Side-chain swaps in a nanobody against a DUF4242 domain protein

The target is a DUF4242 domain-containing protein from Gammaproteobacteria incertae sedis.

Target sequence: MYVAIRHEISDSNAFWEKASSFVIPPDIKLLYSFPNQDGAKGNCLWEAESVAAVKKFVEGNLGQFSINEYYEVNPNNSIGIQ

Starting nanobody, numbered sequentially along the chain: QVQLQESGGGLVQAGGSLRLSCTYSGQISFIIKLGWFRQAPGKERETVATILVYGSGTQYADAVKGRFTISRDNAKDTVYLEMNSLKPEDTAVYYCASKPFGSRTPEWDNWGQGTQVTVSS

Backbone model:
């Protein structure tokens, strides 16, 4: 399944520094990352078995530097996936 | 794969300046961080400076703070190291490296071949 995340990043340098050093566990896969120009906003797409698996990882590593909205993507009504 | 190529090394007198360049190519949209490293004879390779691709974050080794500046030129796919007030202890092979987004390891995974910097006293 696919999980989309919208990031509102309160500490851009800390967020992206942590993102540059974290290790992604084998049960989730980062497919896309779409940061804005100054790195204060971002959107990501993950492949995982659940929203909870992605949320646990992202909140544990980045949650102190951002406010994050998670939702399951409908791939059958999406353009550019698959 | 990301390919990295360093240039600008050479022989310089103590107190002098050099500018190193590193051009990166290939799958560069996956790069999240770039860095300069150095290895002197008989020593372990050490971090000199790093720069985030997103945001504005830079980091420097204590030994080079105030003397070295890392920067990027996005139009040229190039990262620079401006080295001022050079000292003989800055003599080393300097390497450029990149770190990918979404890595399953914490390590820098693409490295250049290195450029020699020699600072004579």
């Amino acid at each position: 399944m696919y999980v989309a995340i919208r990031h509102e990043i309160s500490d851009s340098n800390a967020f992206w520094e942590k993102a540059s050093s974290f290790v992604i566990p084998p049960d989730i896969k980062l497919l896309y990352s779409f940061p804005n120009q100054d790195g204060a906003k971002g959107n990501c797409l993950w492949e995982a078995e659940s929203v909870a698996a992605v949320k646990k990882f992202v909140e544990g590593n980045l949650g102190q530097f951002s406010i994050n909205e998670y939702y399951e993507v409908n791939p059958n009504n999406s353009i550019g996936i698959q | 794969q990301v390919q990295l190529q360093e240039s600008g090394g050479g022989l310089v007198q103590a107190g002098g300046s050099l500018r190193l360049s590193c051009t990166y190519s290939g799958q560069i949209s996956f790069i999240i961080k770039l860095g300069w490293f150095r290895q002197a004879p008989g020593k372990e390779r050490e971090t000199v400076a790093t720069i985030l691709v997103y945001g504005s974050g830079t980091q420097y080794a204590d030994a080079v703070k105030g003397r070295f500046t890392i920067s990027r030129d996005n139009a040229k796919d190039t990262v620079y190291l401006e080295m001022n007030s050079l000292k003989p202890e800055d003599t080393a092979v300097y390497y450029c490296a990149s770190k990918p987004f979404g890595s399953r390891t914490p390590e820098w995974d693409n490295w250049g071949q290195g450029t020699q910097v020699t600072v004579s006293s």

None of these binders has been made or tested, so every structure and every effect on binding is a prediction.

Q: The starting design has no reliable pose on the target, so its contacts are unknown. What does arginine in place of Tyr54, in the binder's CDR2 loop, do?

A: The swap is predicted to be neutral. Trading an aromatic ring for a flexible, charged chain leaves the pose unsettled, and the starting sequence remains the working design.

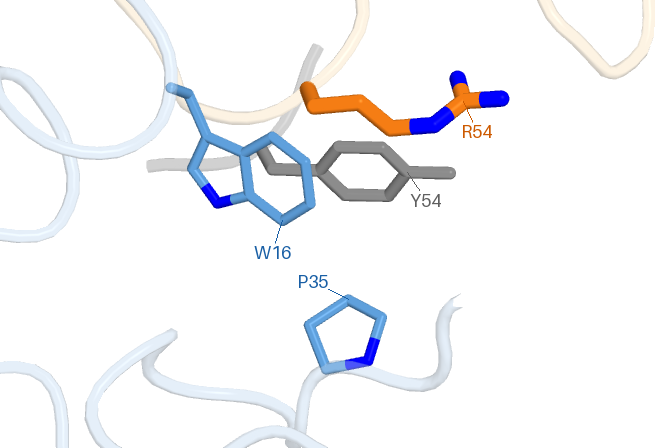
Arginine at binder position 54 with target Trp16 and Pro35 (old side chain gray, new one orange, target residues blue). Only one of the repeated predictions is pictured each time, with dashes for its possible hydrogen bonds; the text follows the consensus of the predictions, so the two can differ.

Q: What about leucine in place of Ile32, in CDR1, together with arginine in place of Leu52, in CDR2?

A: This variant is predicted to bind worse. It also lacks a dependable pose, so no contacts explain the result.

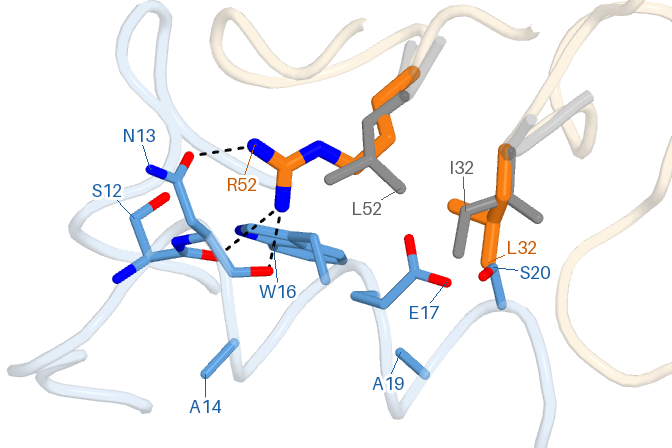
Binder Leu32 and Arg52 with target residues including Asn13, Trp16, Glu17 and Ser20.

Q: Suppose the binder takes tyrosine in place of Leu52 and methionine in place of Arg104, in CDR3. What follows?

A: The pair is expected to hurt. It adds a ring and removes a positive charge, but with the pose still uncertain, neither change can be singled out.

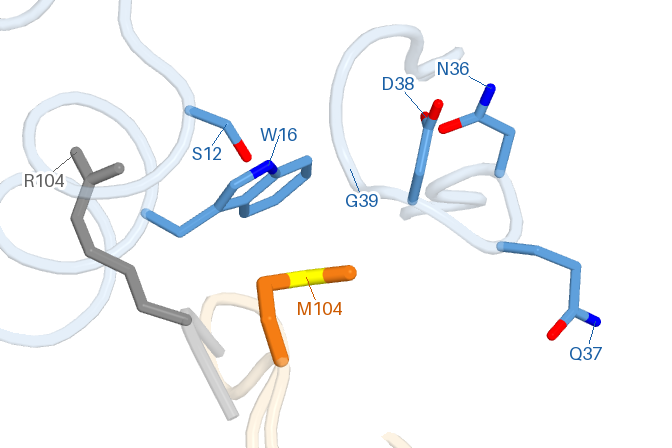
Methionine at binder position 104, with the old binder laid onto the new pose, and target residues including Trp16, Gln37 and Asp38.

Q: How does histidine in place of Leu52 fare alone?

A: It is predicted to be deleterious, again without a trustworthy pose. Since this swap stands alone, it suggests that the position prefers leucine's hydrophobic chain to a polar ring.

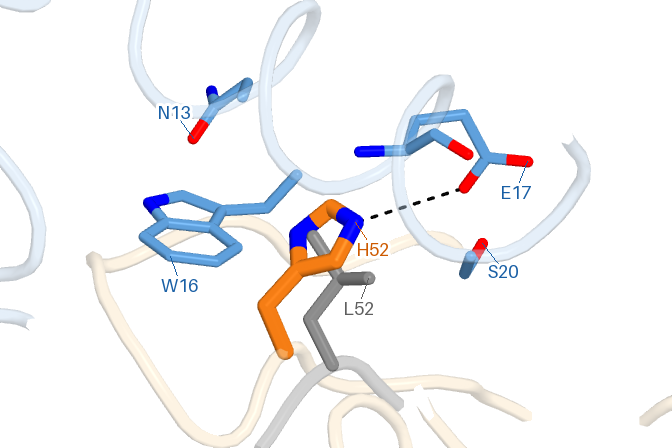
Histidine at binder position 52 with target Asn13, Trp16, Glu17 and Ser20.

Q: And phenylalanine in place of Ile32, with serine in place of Gly102 in CDR3?

A: The variant is predicted to bind worse. Both swaps add bulk, but no settled pose shows whether that matters.

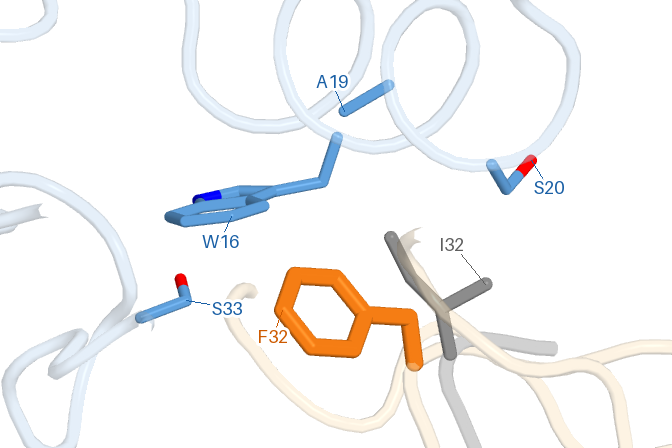
Phenylalanine at binder position 32 with target Trp16, Ala19, Ser20 and Ser33.

Q: Still on the starting design, what comes of isoleucine in place of Tyr54?

A: The modelled interface improves, and a credible pose appears. Ile54 rests against the target's Trp16, on a helix, and Pro35, on a strand. A compact hydrophobic side chain plausibly fits these two rings better than tyrosine does. This variant becomes the working design.

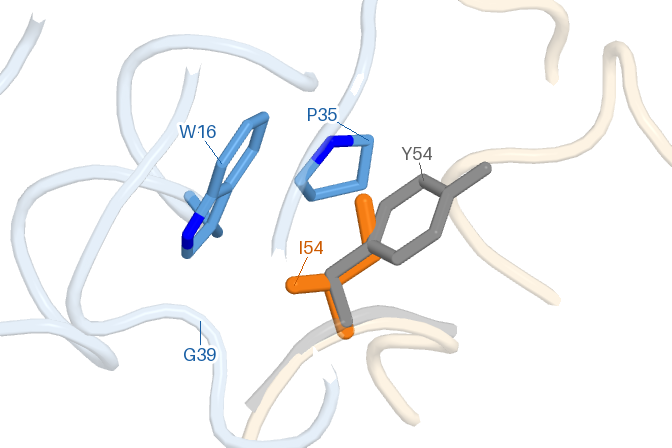
Isoleucine at binder position 54 with target Trp16, Pro35 and Gly39.

Q: Binder Ile54 lies on target Trp16 and Pro35, while binder Gly102 grazes target Ile24 and Leu30. What happens with leucine in place of Ile54 and valine in place of Gly102?

A: The modelled interface deteriorates. Leu54 keeps both partners and Val102 packs against Leu30, but hydrogen bonds vanish elsewhere: from the binder's Gly57 backbone, Gln59 and Arg104 to the target's Asn13, Glu17 and Ile28 backbone, respectively. The new shapes may shift the loops, and the pair is dropped.

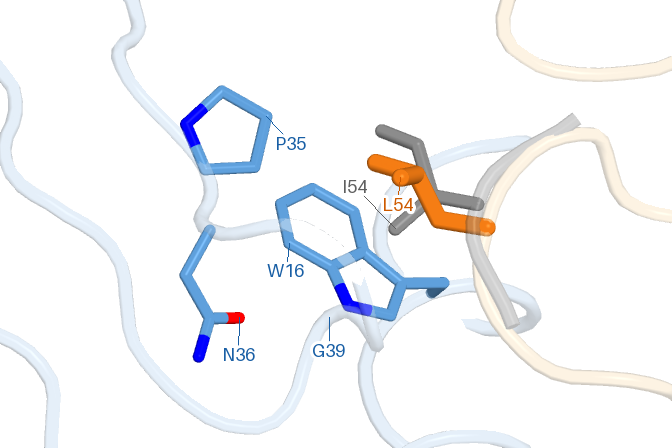
Leucine at binder position 54 with target Trp16, Pro35, Asn36 and Gly39.

Q: Binder Leu52 sits against target Asn13, Trp16 and Glu17, and binder Arg104 hydrogen-bonds to the target backbone at Pro25 and Ile28. What of phenylalanine in place of Leu52 and proline in place of Arg104?

A: The variant is predicted to bind far worse, and its pose becomes unreliable. The ring may crowd the target helix, and proline cannot donate arginine's hydrogen bonds, so either could contribute.

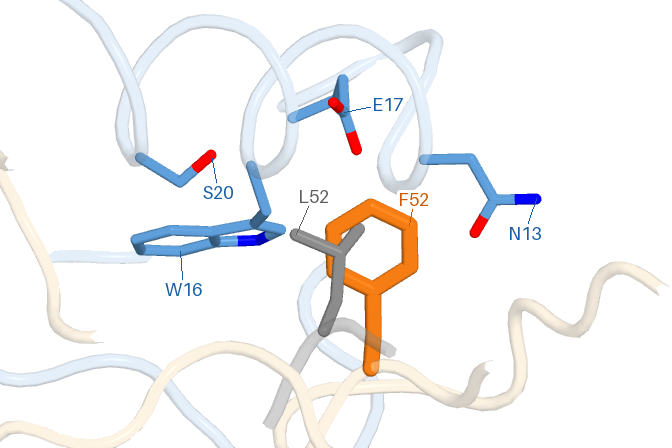
Phenylalanine at binder position 52 with target Asn13, Trp16, Glu17 and Ser20.

Q: Binder Leu52 and Ile54 both touch target Trp16. What does phenylalanine in place of each do?

A: This is predicted to be strongly deleterious, leaving no convincing pose. Aromatic rings can stack well on tryptophan, but there may be too little room here for these two.

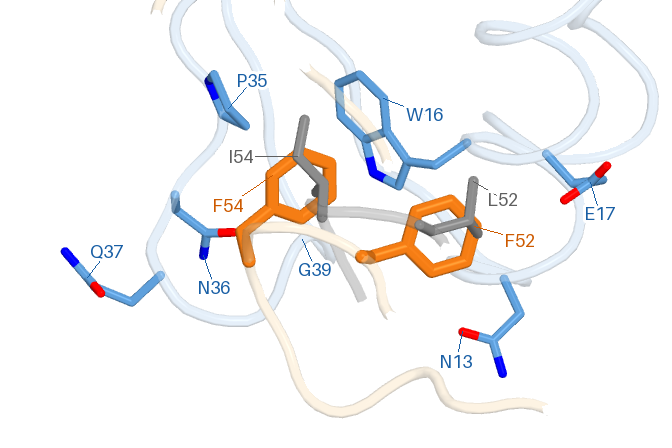
Binder Phe52 and Phe54 with target residues including Asn13, Trp16, Glu17 and Pro35.

Q: Binder Gly55 only brushes target Ser12, Asn13 and Asp38, and binder Ser103 shares a backbone hydrogen bond with target Ile24. How about alanine in place of Gly55 and arginine in place of Ser103?

A: The modelled interface improves greatly. Ala55 packs against Ser12 and Asn13, its methyl group probably filling a small gap. Arg103 hardly meets Ile24; instead, its neighbour Arg104 takes over the backbone bond and leans on target Ile24 and Pro26, suggesting that CDR3 has resettled. Binder Lys33 loses its packing on target Ser20, and binder Gln59 its bond to target Glu17. The credit cannot be divided, and both swaps enter the working design.

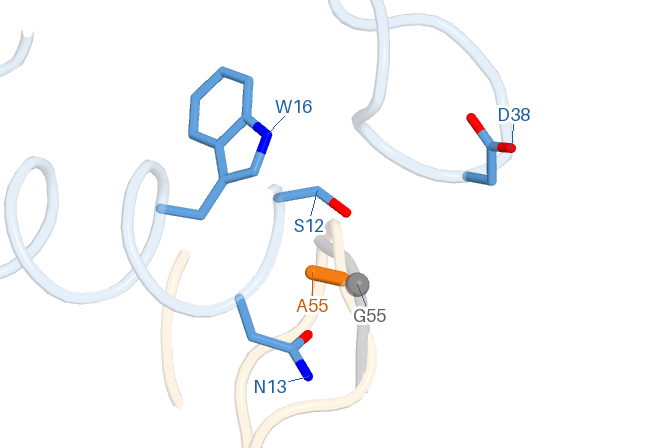
Alanine at binder position 55 with target Ser12, Asn13, Trp16 and Asp38.

Q: Binder Ile54 still contacts target Trp16 and Pro35, and Phe101, in CDR3, spreads over target Trp16, Ala19, Phe22, Leu30 and Ser33. What is the effect of arginine in place of Ile54 and isoleucine in place of Phe101?

A: The pair is predicted to be beneficial, and both swaps are carried forward. Arg54 keeps the packing and adds a hydrogen bond to target Ser33, a double role that suits its long stem and polar tip. Ile101 touches only Leu30, while binder Lys99 gains packing on target Ser20. Removing the ring may let Arg54 reach Ser33. Arginine alone made no difference in the starting design, so any benefit from it seems to depend on its surroundings.

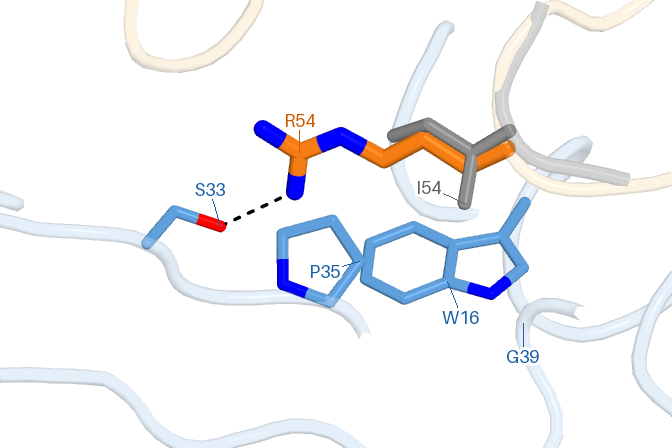
Arginine at binder position 54 with target Trp16, Ser33, Pro35 and Gly39.

Q: Given those contacts, what follows from phenylalanine in place of Arg54 and valine in place of Ile101?

A: The modelled interface deteriorates sharply. Phe54 stays on target Trp16 and Pro35 and gains a backbone bond with target Gly39, but loses the bond to Ser33. Val101, one carbon shorter, scarcely reaches target Leu30. Both losses may count.

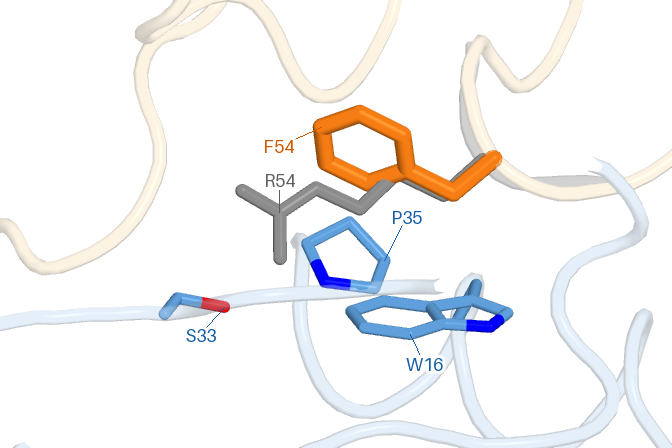
Phenylalanine at binder position 54 with target Trp16, Ser33 and Pro35.

Q: Binder Gly57 hydrogen-bonds through its backbone to target Asn13, and Arg54 bonds to target Ser33. What about leucine in place of Arg54 with histidine in place of Gly57?

A: Together they are expected to hurt badly. Leu54 packs on target Trp16 and Pro35 but cannot bond to Ser33. His57 gives up the backbone bond, instead resting on Asn13 and bonding to target Glu17, while binder Ala55 loses a contact with Trp16. The new contacts apparently fail to make up for a disturbed CDR2.

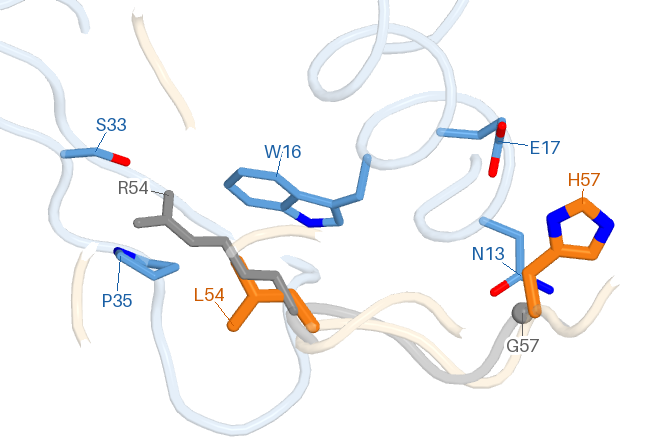
Binder Leu54 and His57 with target Asn13, Trp16, Glu17, Ser33 and Pro35.

Q: The backbone of binder Ser56 also bonds to target Asn13. What does threonine in place of Ser56 do?

A: It is predicted to be neutral. Thr56 keeps that bond and adds another to Asn13, which may gain little over bonding to water. The working design retains serine.

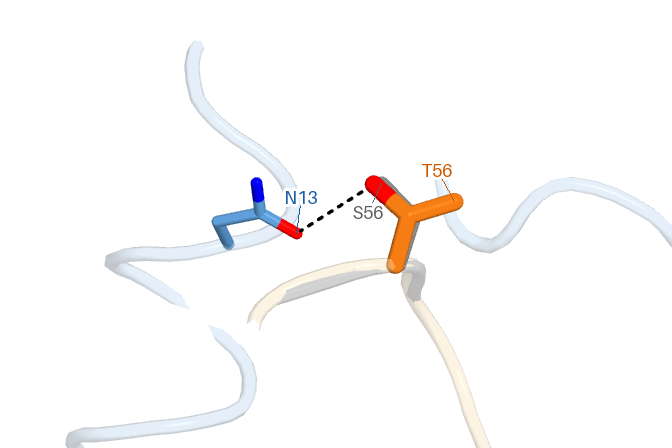
Threonine at binder position 56 with target Asn13.

Q: Binder Ala55 lies against target Ser12, Asn13 and Trp16, and Arg54 spans target Trp16, Ser33 and Pro35. How does tryptophan in place of Arg54, with phenylalanine in place of Ala55, fare?

A: The variant is predicted to bind much worse, and no dependable pose remains. Two adjacent large rings probably overfill the space beside the target helix.

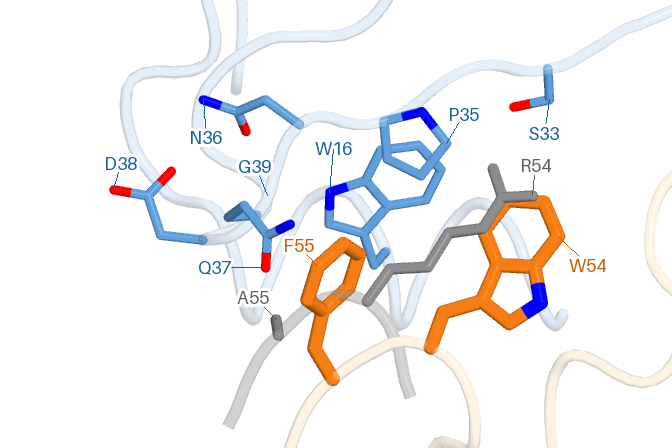
Binder Trp54 and Phe55 with target residues including Trp16, Ser33, Pro35 and Asp38.

Q: Binder Lys33, in CDR1, forms a salt bridge with target Glu17 and again touches target Ser20, while Ile101 meets target Leu30. What comes of serine in place of Lys33 and threonine in place of Ile101?

A: The pair is predicted to be highly deleterious, and the pose becomes uncertain. Serine cannot form the salt bridge, and threonine offers Leu30 a smaller, more polar partner. Either could explain the result.

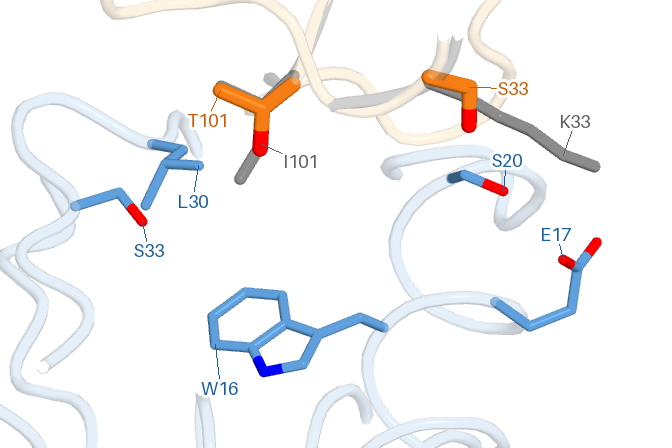
Binder Ser33 and Thr101, laid onto the earlier design's pose, with target Trp16, Glu17, Ser20, Leu30 and Ser33.

Q: Binder Arg104 shares a backbone bond with target Ile24, and Arg54 holds target Trp16, Pro35 and Ser33. What about phenylalanine in place of Arg54 and proline in place of Arg104?

A: The modelled interface deteriorates. Pro104 preserves the backbone bond, presumably through its carbonyl oxygen. Phe54 keeps the packing but lacks the bond to Ser33, a plausible cause, although the swaps are not separated.

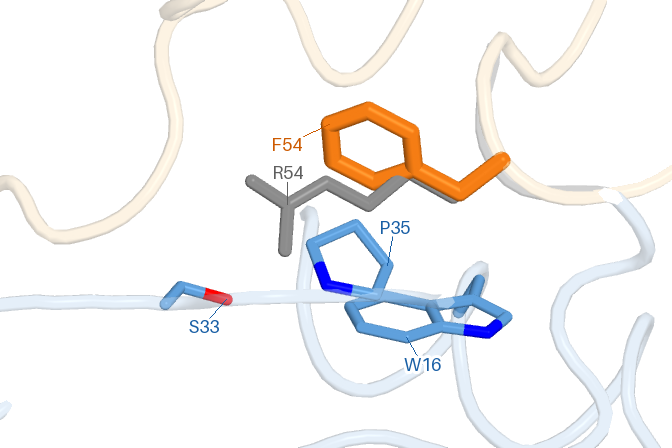
Phenylalanine at binder position 54 with target Trp16, Ser33 and Pro35.

Q: Binder Pro106, in CDR3, nestles against target Ser21, Phe22 and Val23. What happens with tyrosine in place of Pro106, alongside phenylalanine in place of Arg54?

A: The variant is predicted to bind far worse. Tyr106 touches only Ser21, and Phe54 again keeps its packing without the bond to target Ser33. Proline's compact, rigid ring may be what fits this stretch of the target.

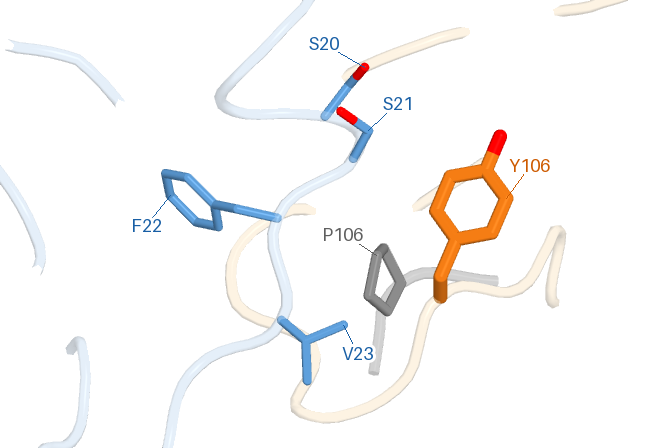
Tyrosine at binder position 106 with target Ser20, Ser21, Phe22 and Val23.

Q: Binder Ile32 covers target Trp16, Ala19 and Ser20, and Pro106 covers target Ser21 to Val23. What of serine in place of Ile32 and leucine in place of Pro106?

A: These swaps are expected to hurt severely, and the variant has no reliable pose. Serine removes hydrophobic surface facing the helix, and leucine may loosen CDR3, but their shares are unknown.

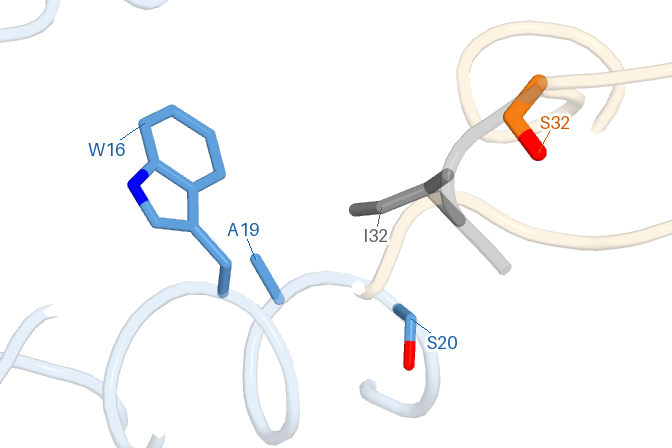
Serine at binder position 32 with target Trp16, Ala19 and Ser20.

The best design overall carries arginine in place of Tyr54, alanine in place of Gly55, isoleucine in place of Phe101 and arginine in place of Ser103. It is predicted to bind far better than the start, and its modelled interface is well defined.

Its sequence is: QVQLQESGGGLVQAGGSLRLSCTYSGQISFIIKLGWFRQAPGKERETVATILVRASGTQYADAVKGRFTISRDNAKDTVYLEMNSLKPEDTAVYYCASKPIGRRTPEWDNWGQGTQVTVSS

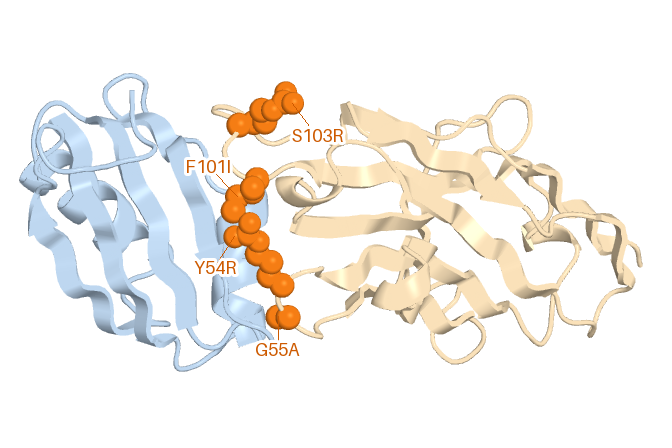
The whole final complex, with the target pale blue, the binder pale orange and side chains that differ from the start as orange spheres.

What does this target want from a binder? The predictions favor aliphatic packing around its Trp16, supplied by binder Ile32, Leu52, a small Ala55 and the stem of Arg54, which also covers target Pro35 and reaches target Ser33 with its polar tip. Along the same helix, they favor a positive Lys33 opposite target Glu17, Lys99 bonding to the backbone of target Ser20, and the backbones of binder Ser56 and Gly57 bonding to target Asn13. In CDR3, they favor a hydrophobic Ile101 long enough to meet target Leu30, a backbone bond from position 104 to target Ile24, and a compact Pro106 against target Ser21 to Val23.

The predictions argue against aromatic rings at binder positions 52, 54 and 55, shorter side chains at 33 and 101, added bulk at 57 and 102, and replacing Ile32 or Pro106. Most of this evidence comes from paired swaps, so it speaks more firmly about combinations than about any single residue.